# Shaping a nanobody against ApaG

The target is ApaG from Alteromonadaceae, annotated as a Co2+/Mg2+ efflux protein, and the binder is a 115-residue nanobody. Every structure and binding outcome here is a computer prediction, with nothing measured.

Target sequence: MQTTSDIVIEVNTQFIGQHTGDNVIRYAFTYHITMTNIGLEPLQLRNRYWLITDGNGDTQEVSGAGVVGEEPVIAPDESFEYRSGAVLDTPVGTMQGHYEFEFKDGTLFKAPINVFSLAVANALN

Starting design: QVQLVESGGGLVQAGGSLRLSCAASGFPIILRIMYWYRQAPGKEREWVAAIIPLIGDTEYADSVKGRFTISRDNAKNTVYLQMNSLKPEDTAVYYCYVELSRDYWGQGTQVTVSA

Predicted starting complex, target first:
Amino acid sequence: MQTTSDIVIEVNTQFIGQHTGDNVIRYAFTYHITMTNIGLEPLQLRNRYWLITDGNGDTQEVSGAGVVGEEPVIAPDESFEYRSGAVLDTPVGTMQGHYEFEFKDGTLFKAPINVFSLAVANALN
Amino acid sequence: QVQLVESGGGLVQAGGSLRLSCAASGFPIILRIMYWYRQAPGKEREWVAAIIPLIGDTEYADSVKGRFTISRDNAKNTVYLQMNSLKPEDTAVYYCYVELSRDYWGQGTQVTVSA
């Protein structure tokens, strides 16, 4: 049985705008993920999970197979990139979670994503 | 209830144009990224285009850049795909997609491009 952390995950975020509707203000962000296989075997992305926490401590969860309708196989020394979005009820919040990858033999492992911030550029001033 | 309904597909000759629509209900499109995908018979589903309806920012797959245009009408909660200079290899079922707490797909609309 092989346990490995062969995937490096890079995250870049951007505030894209706010919208007032239903008497509330919502803040939209994008996050750009790059997954790089630094191991010796191909890995297939099978599942994702996100925990999204806003500035009031309220949470949202996102889960499903793959990302953006794909379950890519990432070969050694190759990368897969995608962009997605999140909406918060506050101008700041966090995201954290994991991806699940599968080796060719069917063994699964979780690749954790350390918590990162979503913030309107001037919200911390 | 979240629902995505595609329309506007059909049969067209190579070099022709079609405009697809994706009418969304159960959520406001302005709060998400909206996507078009397509799947040709015997092939894997492939990404075509994406739009951020709040700001109008768009992205395209290399195979369709310069020929396809994604747009939206936020008041109608609808996303569009204008397909110009169509080729036989654009023949596929076209799907609208959104990520909320889970993945939502429309039922698709068939586009067939004859030589």
């Amino acid at each position: 049985m092989q346990t490995t952390s062969d995937i490096v995950i890079e995250v870049n975020t951007q505030f894209i705008g706010q919208h007032t509707g239903d008497n509330v203000i919502r803040y939209a962000f994008t996050y750009h993920i790059t997954m790089t296989n630094i191991g010796l075997e191909p890995l297939q992305l099978r599942n994702r999970y996100w925990l999204i926490t806003d500035g009031n401590g309220d949470t949202q969860e996102v889960s499903g197979a793959g990302v953006v309708g794909e379950e890519p196989v990432i070969a050694p020394d190759e990368s897969f990139e995608y962009r997605s979005g999140a909406v918060l009820d506050t101008p700041v919040g966090t995201m954290q979670g994991h991806y699940e990858f599968e080796f060719k033999d069917g063994t699964l492992f979780k690749a954790p994503i350390n918590v990162f911030s979503l913030a309107v550029a001037n919200a911390l001033n | 209830q979240v629902q995505l309904v595609e329309s506007g597909g059909g049969l067209v000759q190579a070099g022709g144009s079609l405009r697809l629509s994706c009418a969304a209900s159960g959520f406001p499109i302005i709060l998400r990224i909206m996507y078009w995908y397509r799947q040709a018979p015997g092939k894997e589903r492939e990404w075509v285009a994406a739009i951020i309806p709040l700001i109008g920012d768009t992205e395209y797959a290399d195979s369709v850049k310069g020929r396809f245009t994604i747009s939206r009408d936020n008041a109608k909660n609808t996303v569009y795909l204008q397909m110009n200079s169509l080729k036989p290899e654009d023949t596929a079922v076209y799907y609208c997609y959104v990520e909320l707490s889970r993945d939502y797909w429309g039922q698709g609309t068939q586009v067939t491009v004859s030589a």

Numbering runs sequentially along each chain, without an antibody scheme. Residues belong to the binder unless marked as the target's.

The nanobody starts out lying across a mostly β-strand surface. In CDR1, Ile30, Leu31 and Ile33 rest on target His19, Arg26, Val87 and Ser84. CDR2 covers target Ile16 and Gly17, and its Asp57 and Glu59 pair with target Arg83. In CDR3, Glu99 and Asp103 pair with target Arg48. Tyr35, Tyr37, Tyr97 and Trp105 gather around the target loop bearing Val68 and Gly69.

Each round makes swaps in the running best and is compared with it.

## The charged contacts and the Ser63 strand

Problem 1. Asp57 forms a salt bridge with target Arg83, and Arg102 grazes target Ser63. Is predicted binding worse or better with D57S/R102G?

Solution. Better, and this becomes the running best. Ser57 has no lasting contact, while Gly102 still brushes target Ser63. The salt bridge from position 57 seems dispensable, but this round cannot say which swap helps.

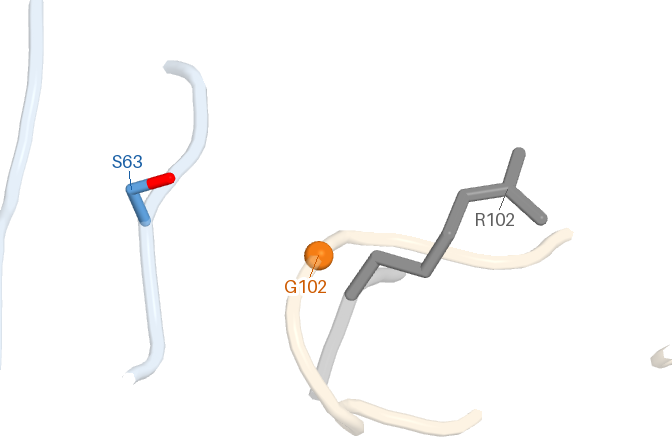
R102G beside target Ser63, with the old side chain in gray, the new in orange and target residues in blue. Only one of the repeated predictions is pictured each time, with dashes for its possible hydrogen bonds; the text follows the consensus of the predictions, so the two can differ.

Problem 2. Leu31 rests on target Arg26. Glu99 lies against target Val62 and Arg48, forming a salt bridge with the latter. After L31Q/E99K, does predicted binding go down?

Solution. Yes, sharply, so both swaps are dropped. No reliable docking emerges. Lysine probably repels the arginine that glutamate attracts, though the polar Gln31 may share the blame.

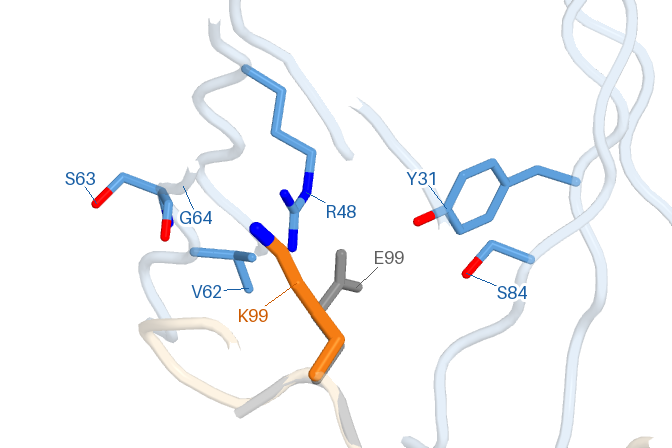
E99K laid onto the earlier design's pose, near target Arg48, Val62 and Ser84.

Problem 3. Ser101 shares a backbone-to-backbone hydrogen bond with target Ser63. True or false: S101N would boost predicted affinity.

Solution. True, and Asn101 joins the running best. The backbone bond persists. Elsewhere, Arg32 settles onto target Val87 and Tyr37 stops packing against target Val68. A small adjustment in fit may be responsible, since the local contact does not explain the gain.

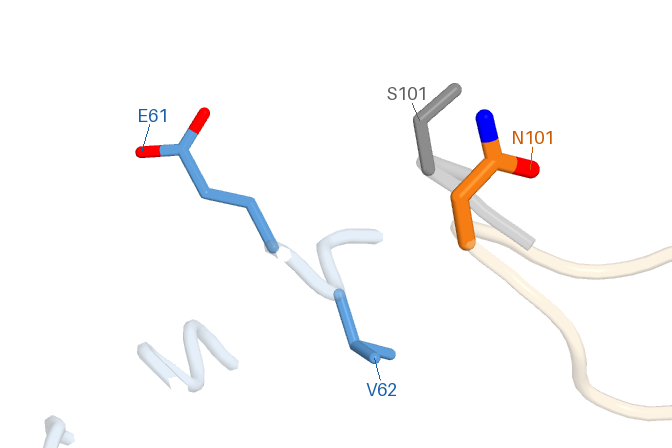
S101N beside target Glu61 and Val62.

## The CDR2 and CDR3 tips

Problem 4. Leu54 covers target Ile16 and Gly17, while Gly102 skims target Arg48 and Ser63. Does L54Y/G102E make modelled binding worse or better?

Solution. Worse, and neither is kept. Tyr54 retains the packing, extends it to target Gln18 and hydrogen-bonds to that residue's backbone. Glu102 remains peripheral. The added contacts do not account for the loss, which either swap could cause.

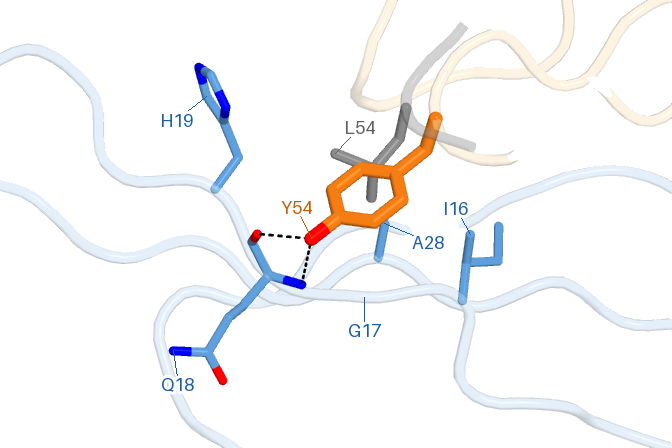
L54Y near target Ile16, Gly17, Gln18 and His19.

Problem 5. Gly102 sits just within reach of target Arg48 and Ser63. After G102D alone, does predicted binding fall?

Solution. Yes, a long way, so glycine stays. Asp102 only grazes target Ser63 and Gly64, forming no salt bridge. Despite new contacts elsewhere, Ile30 leaves target His19, and Leu31 and Arg32 leave target Val87. The loop may need glycine's flexibility or small size to seat the whole binder.

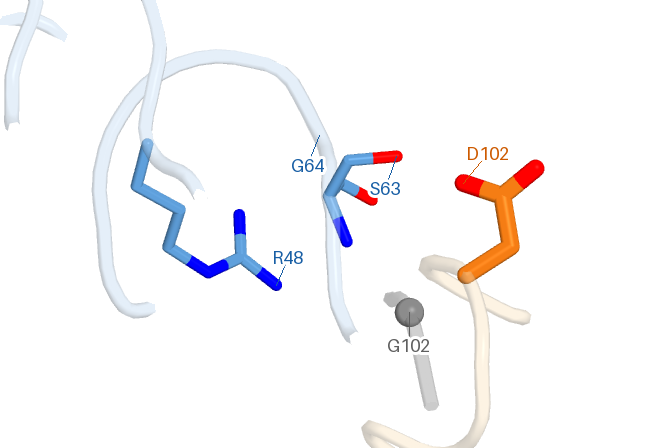
G102D near target Arg48, Ser63 and Gly64.

## CDR1 against His19 and Val87

Problem 6. Leu31 nestles against target His19, Arg26 and Val87, and Ile33 against target Ser84. True or false: L31I/I33L would raise predicted affinity.

Solution. False; it falls, and the pair is discarded. Leu33 reaches target Gly85 as well as Ser84, but Ile31 only brushes target Arg26 and Val87. Ile30 and Arg32 lose their packing, and Tyr35 its bond to the backbone of target Arg83. These swaps only exchange isomers, so side-chain shape probably matters at one or both sites.

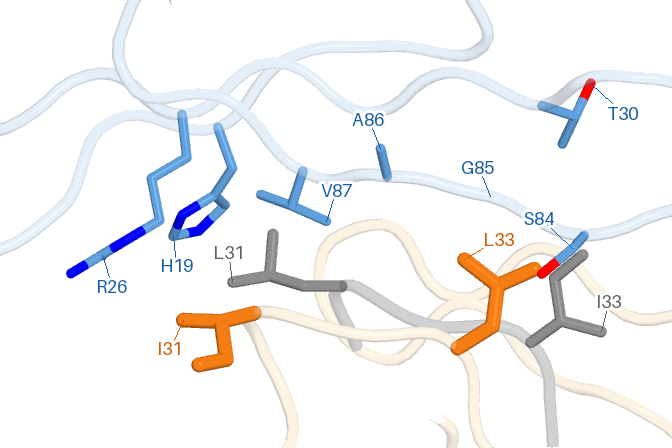
L31I/I33L near target His19, Arg26, Ser84, Gly85 and Val87.

Problem 7. Leu31 meets target His19, Arg26 and Val87, and Asn101 holds the backbone bond to target Ser63. Is predicted binding worse or better with L31F/N101Y?

Solution. Worse, so the running best stands. Both aromatics preserve those contacts, but Arg32 slips off target Val87. Extra bulk may disturb the fit, though which ring is responsible is unclear.

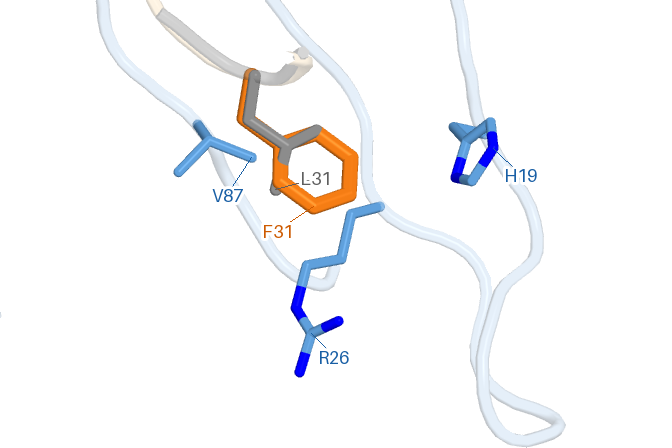
L31F against target His19, Arg26 and Val87.

Problem 8. Arg32 leans on target Val87. After R32E, does computed binding drop?

Solution. Yes, and arginine is retained. Glu32 hardly reaches the valine, and Glu99 loses a hydrogen bond to target Tyr31. Arginine's long hydrocarbon stem plausibly covers a nonpolar residue better than a shorter acid can.

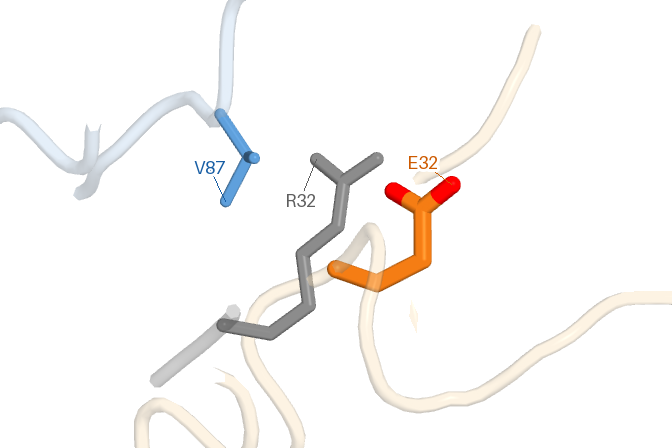
R32E beside target Val87.

## Around Arg48 and the Ile16 strand

Problem 9. Tyr97 presses on target Val68, and Asp103 forms a salt bridge with target Arg48. True or false: Y97V/D103G would strengthen predicted binding.

Solution. False; it plunges, and neither swap survives. The binder has no dependable placement. Removing an aromatic surface and a charge partner together probably costs too much, but their shares cannot be separated.

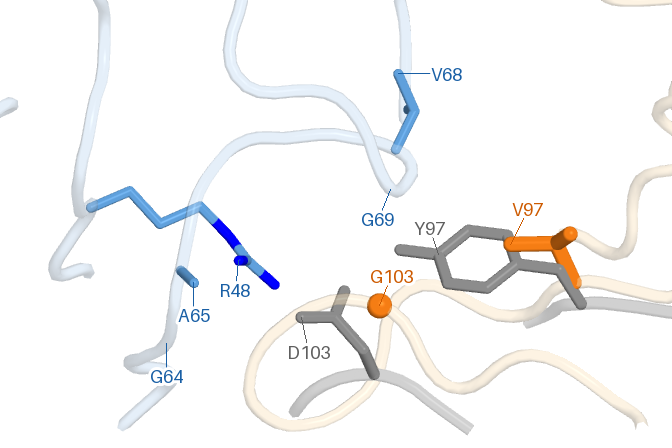
Y97V/D103G near target Arg48, Val68 and Gly69.

Problem 10. Ile29 has no persistent target contact, and Asn101 bonds through its backbone to target Ser63. Is modelled binding worse or better with I29V/N101S?

Solution. Neither; it is about level, and the running best is unchanged. Val29 also makes no lasting contact, and Ser101 keeps the bond, which needs no particular side chain. Given round 3, either asparagine's advantage depends on context or Val29 offsets its loss.

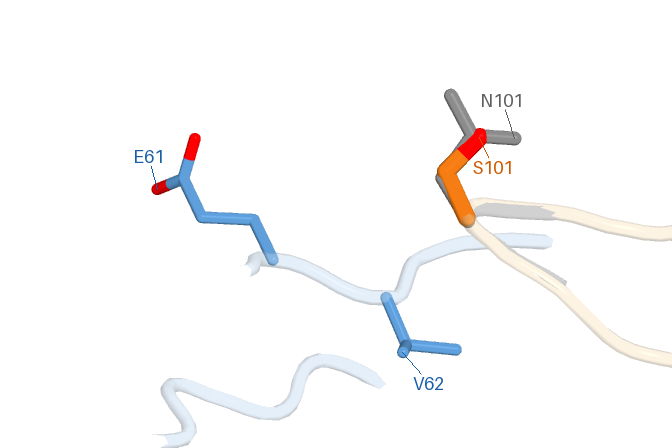
N101S beside target Glu61 and Val62.

Problem 11. Gly102 lightly touches target Arg48 and Ser63. After G102R restores the starting residue, does predicted binding go down?

Solution. Yes, so Gly102 remains. Arg102 merely skims target Ser63. As with aspartate, some contacts appear elsewhere while CDR1 loses its packing on target His19 and Val87. Opposite charges cause a similar disturbance, which points to size or backbone freedom and suggests that R102G helped in round 1.

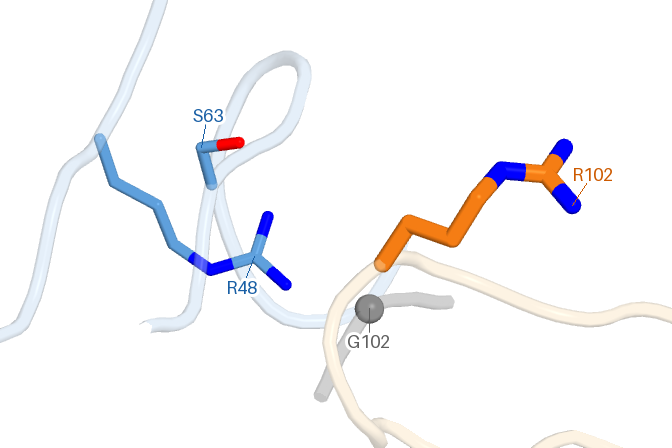
G102R near target Arg48 and Ser63.

Problem 12. Leu54 lies over target Ile16 and Gly17, and Asn101 pairs with the backbone of target Ser63. True or false: L54R/N101S would improve predicted affinity.

Solution. False; it declines, and both are set aside. Arg54 trades its packing for a hydrogen bond to the backbone of target Gln18. Ser101 keeps its bond, and Ile33 gains contact with target Arg83. Round 10 makes Arg54 the likelier cause, without isolating it.

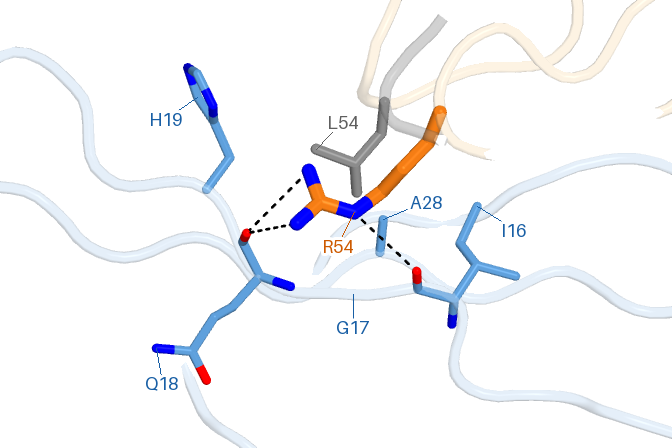
L54R near target Ile16, Gly17 and Gln18.

Problem 13. Leu54 covers target Ile16 and Gly17. Glu99 hydrogen-bonds to target Tyr31 and Ser84, besides meeting target Val62 and pairing with target Arg48. Is predicted binding worse or better with L54H/E99K?

Solution. Far worse, and the pair is rejected. No credible complex is found. Lys99 is common to this round and round 2, strengthening the suspicion of charge repulsion, although His54 may contribute.

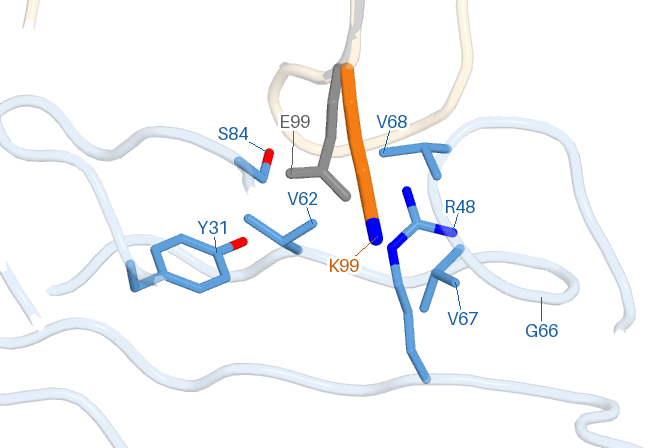
E99K laid onto the earlier design's pose, near target Tyr31, Arg48, Val62 and Ser84.

## The tyrosines and the surrounding loops

Problem 14. Tyr97 rests against target Val68. After Y97N alone, does computed binding weaken?

Solution. Yes, greatly, so tyrosine stays. Asn97 holds no stable contact, and the binder shifts. Hydrogen bonds form to target Gln60 and Ser84, but CDR1 comes off target His19 and Val87. A small polar amide apparently cannot replace the ring's broad cover of the valine.

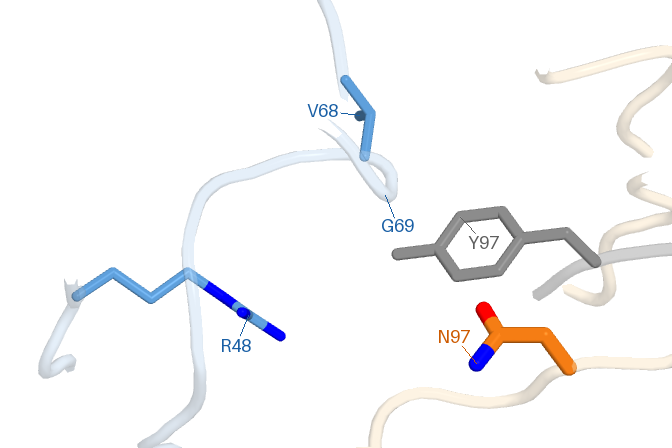
Y97N near target Arg48, Val68 and Gly69.

Problem 15. Arg32 packs against target Val87, and Tyr35 hydrogen-bonds to the backbone of target Arg83. True or false: R32S/Y35M would boost predicted affinity.

Solution. False; it drops steeply, and neither is carried forward. Both new residues only graze their former partners. The binder moves, with Ile30, Leu31 and Ile33 losing contact with target His19, Val87 and Ser84 respectively. Serine lacks arginine's reach and methionine lacks tyrosine's hydroxyl, so both could contribute.

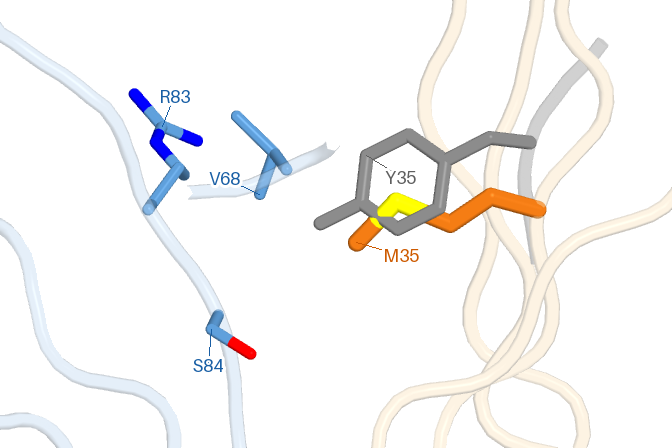
Y35M near target Val68, Arg83 and Ser84.

Problem 16. Ile55 brushes target Ile16, while Glu99 engages target Tyr31, Arg48, Val62 and Ser84. Is predicted binding worse or better with I55F/E99D?

Solution. Much worse, so the running best holds. The binder's position becomes too uncertain to read contacts. Aspartate keeps the charge but is one carbon shorter, so reach may matter too. Crowding by Phe55 is another possibility.

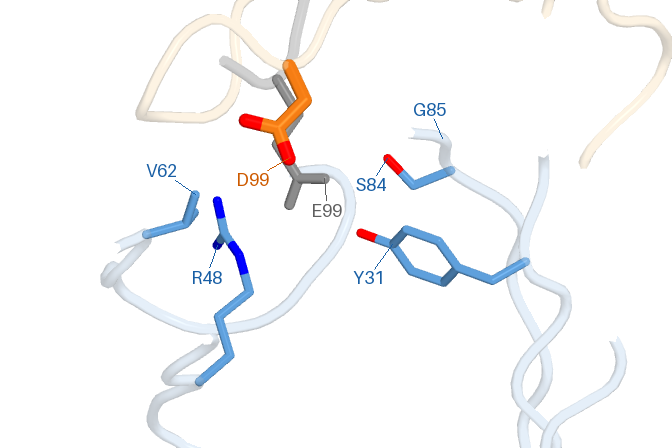
E99D near target Tyr31, Arg48, Val62 and Ser84.

Problem 17. Ile30 lies against target His19. After I30N, does modelled binding decrease?

Solution. Yes, and isoleucine is kept. Asn30 leaves the histidine and just grazes target Val87. Leu31 and Arg32 lose that valine, and Ile33 moves from target Ser84 to Gly85. Nonpolar packing at position 30 probably helps hold CDR1 in place.

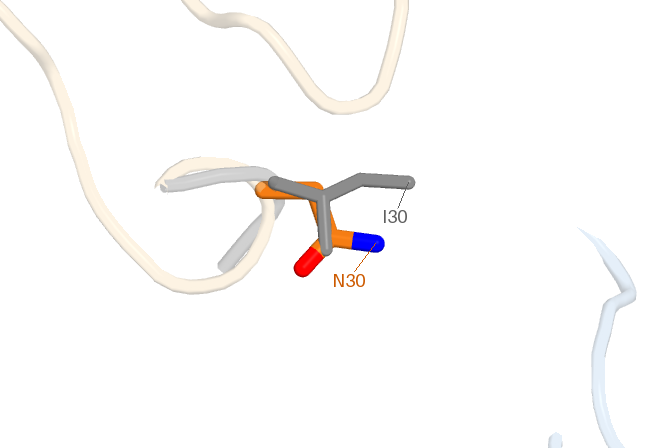
I30N with the old binder laid onto the new pose and no target residue close enough to draw.

Problem 18. Neither Pro28 in CDR1 nor Thr58 in CDR2 makes sustained contact with the target. True or false: P28T/T58P would raise predicted affinity.

Solution. True, and this becomes the running best. Neither new residue makes a lasting contact, but Leu54 now also packs against target His19. Proline restricts the backbone, so removing one and adding another may reshape the loops. Neither swap can be credited alone.

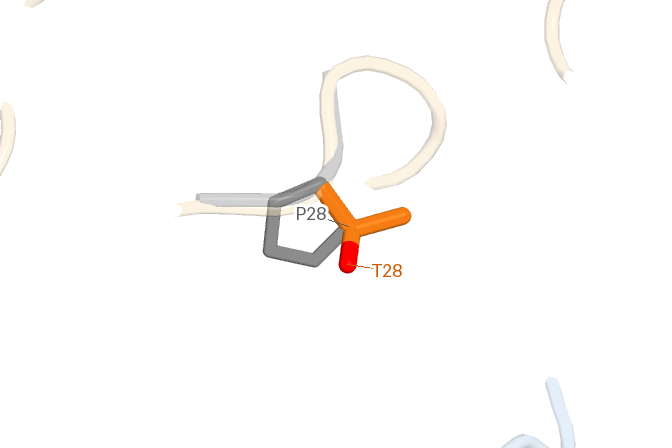
P28T, with no target residue close enough to draw.

## The whole interface

The overall best comes from round 18 and carries P28T/D57S/T58P/S101N/R102G. Its predicted binding is far better than the start's, and its interface is modelled with confidence.

Final design: QVQLVESGGGLVQAGGSLRLSCAASGFTIILRIMYWYRQAPGKEREWVAAIIPLIGSPEYADSVKGRFTISRDNAKNTVYLQMNSLKPEDTAVYYCYVELNGDYWGQGTQVTVSA

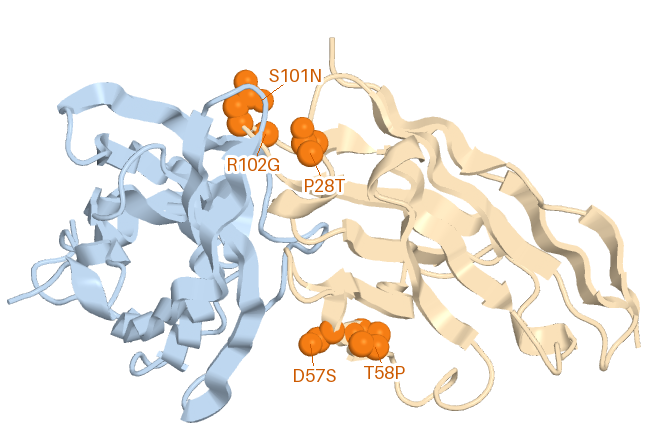
The final complex, with the target pale blue, the binder pale orange and side chains that differ from the start as orange spheres.

The predictions favor acids facing target Arg48: Asp103, and Glu99, which also reaches target Tyr31 and Ser84. Around target Val68 and Gly69 they favor aromatics, most clearly Tyr97, alongside Tyr35, Tyr37 and Trp105. Target His19, Arg26 and Val87 suit the nonpolar Ile30 and Leu31 and the long stem of Arg32. Ile33 covers target Ser84, and Leu54 spans target Ile16 to His19. Glu59 supplies the salt bridge to target Arg83, while position 101 bonds to target Ser63 through its backbone, with glycine preferred next door at 102.

On single-swap evidence, the predictions argue against asparagine at 30 or 97, glutamate at 32, and aspartate or arginine at 102. On the weaker evidence of paired swaps, they discourage lysine or aspartate at 99 and replacing Leu31, Tyr35, Leu54 or Asp103. The changes they favor leave these main contacts intact and adjust the loops around them.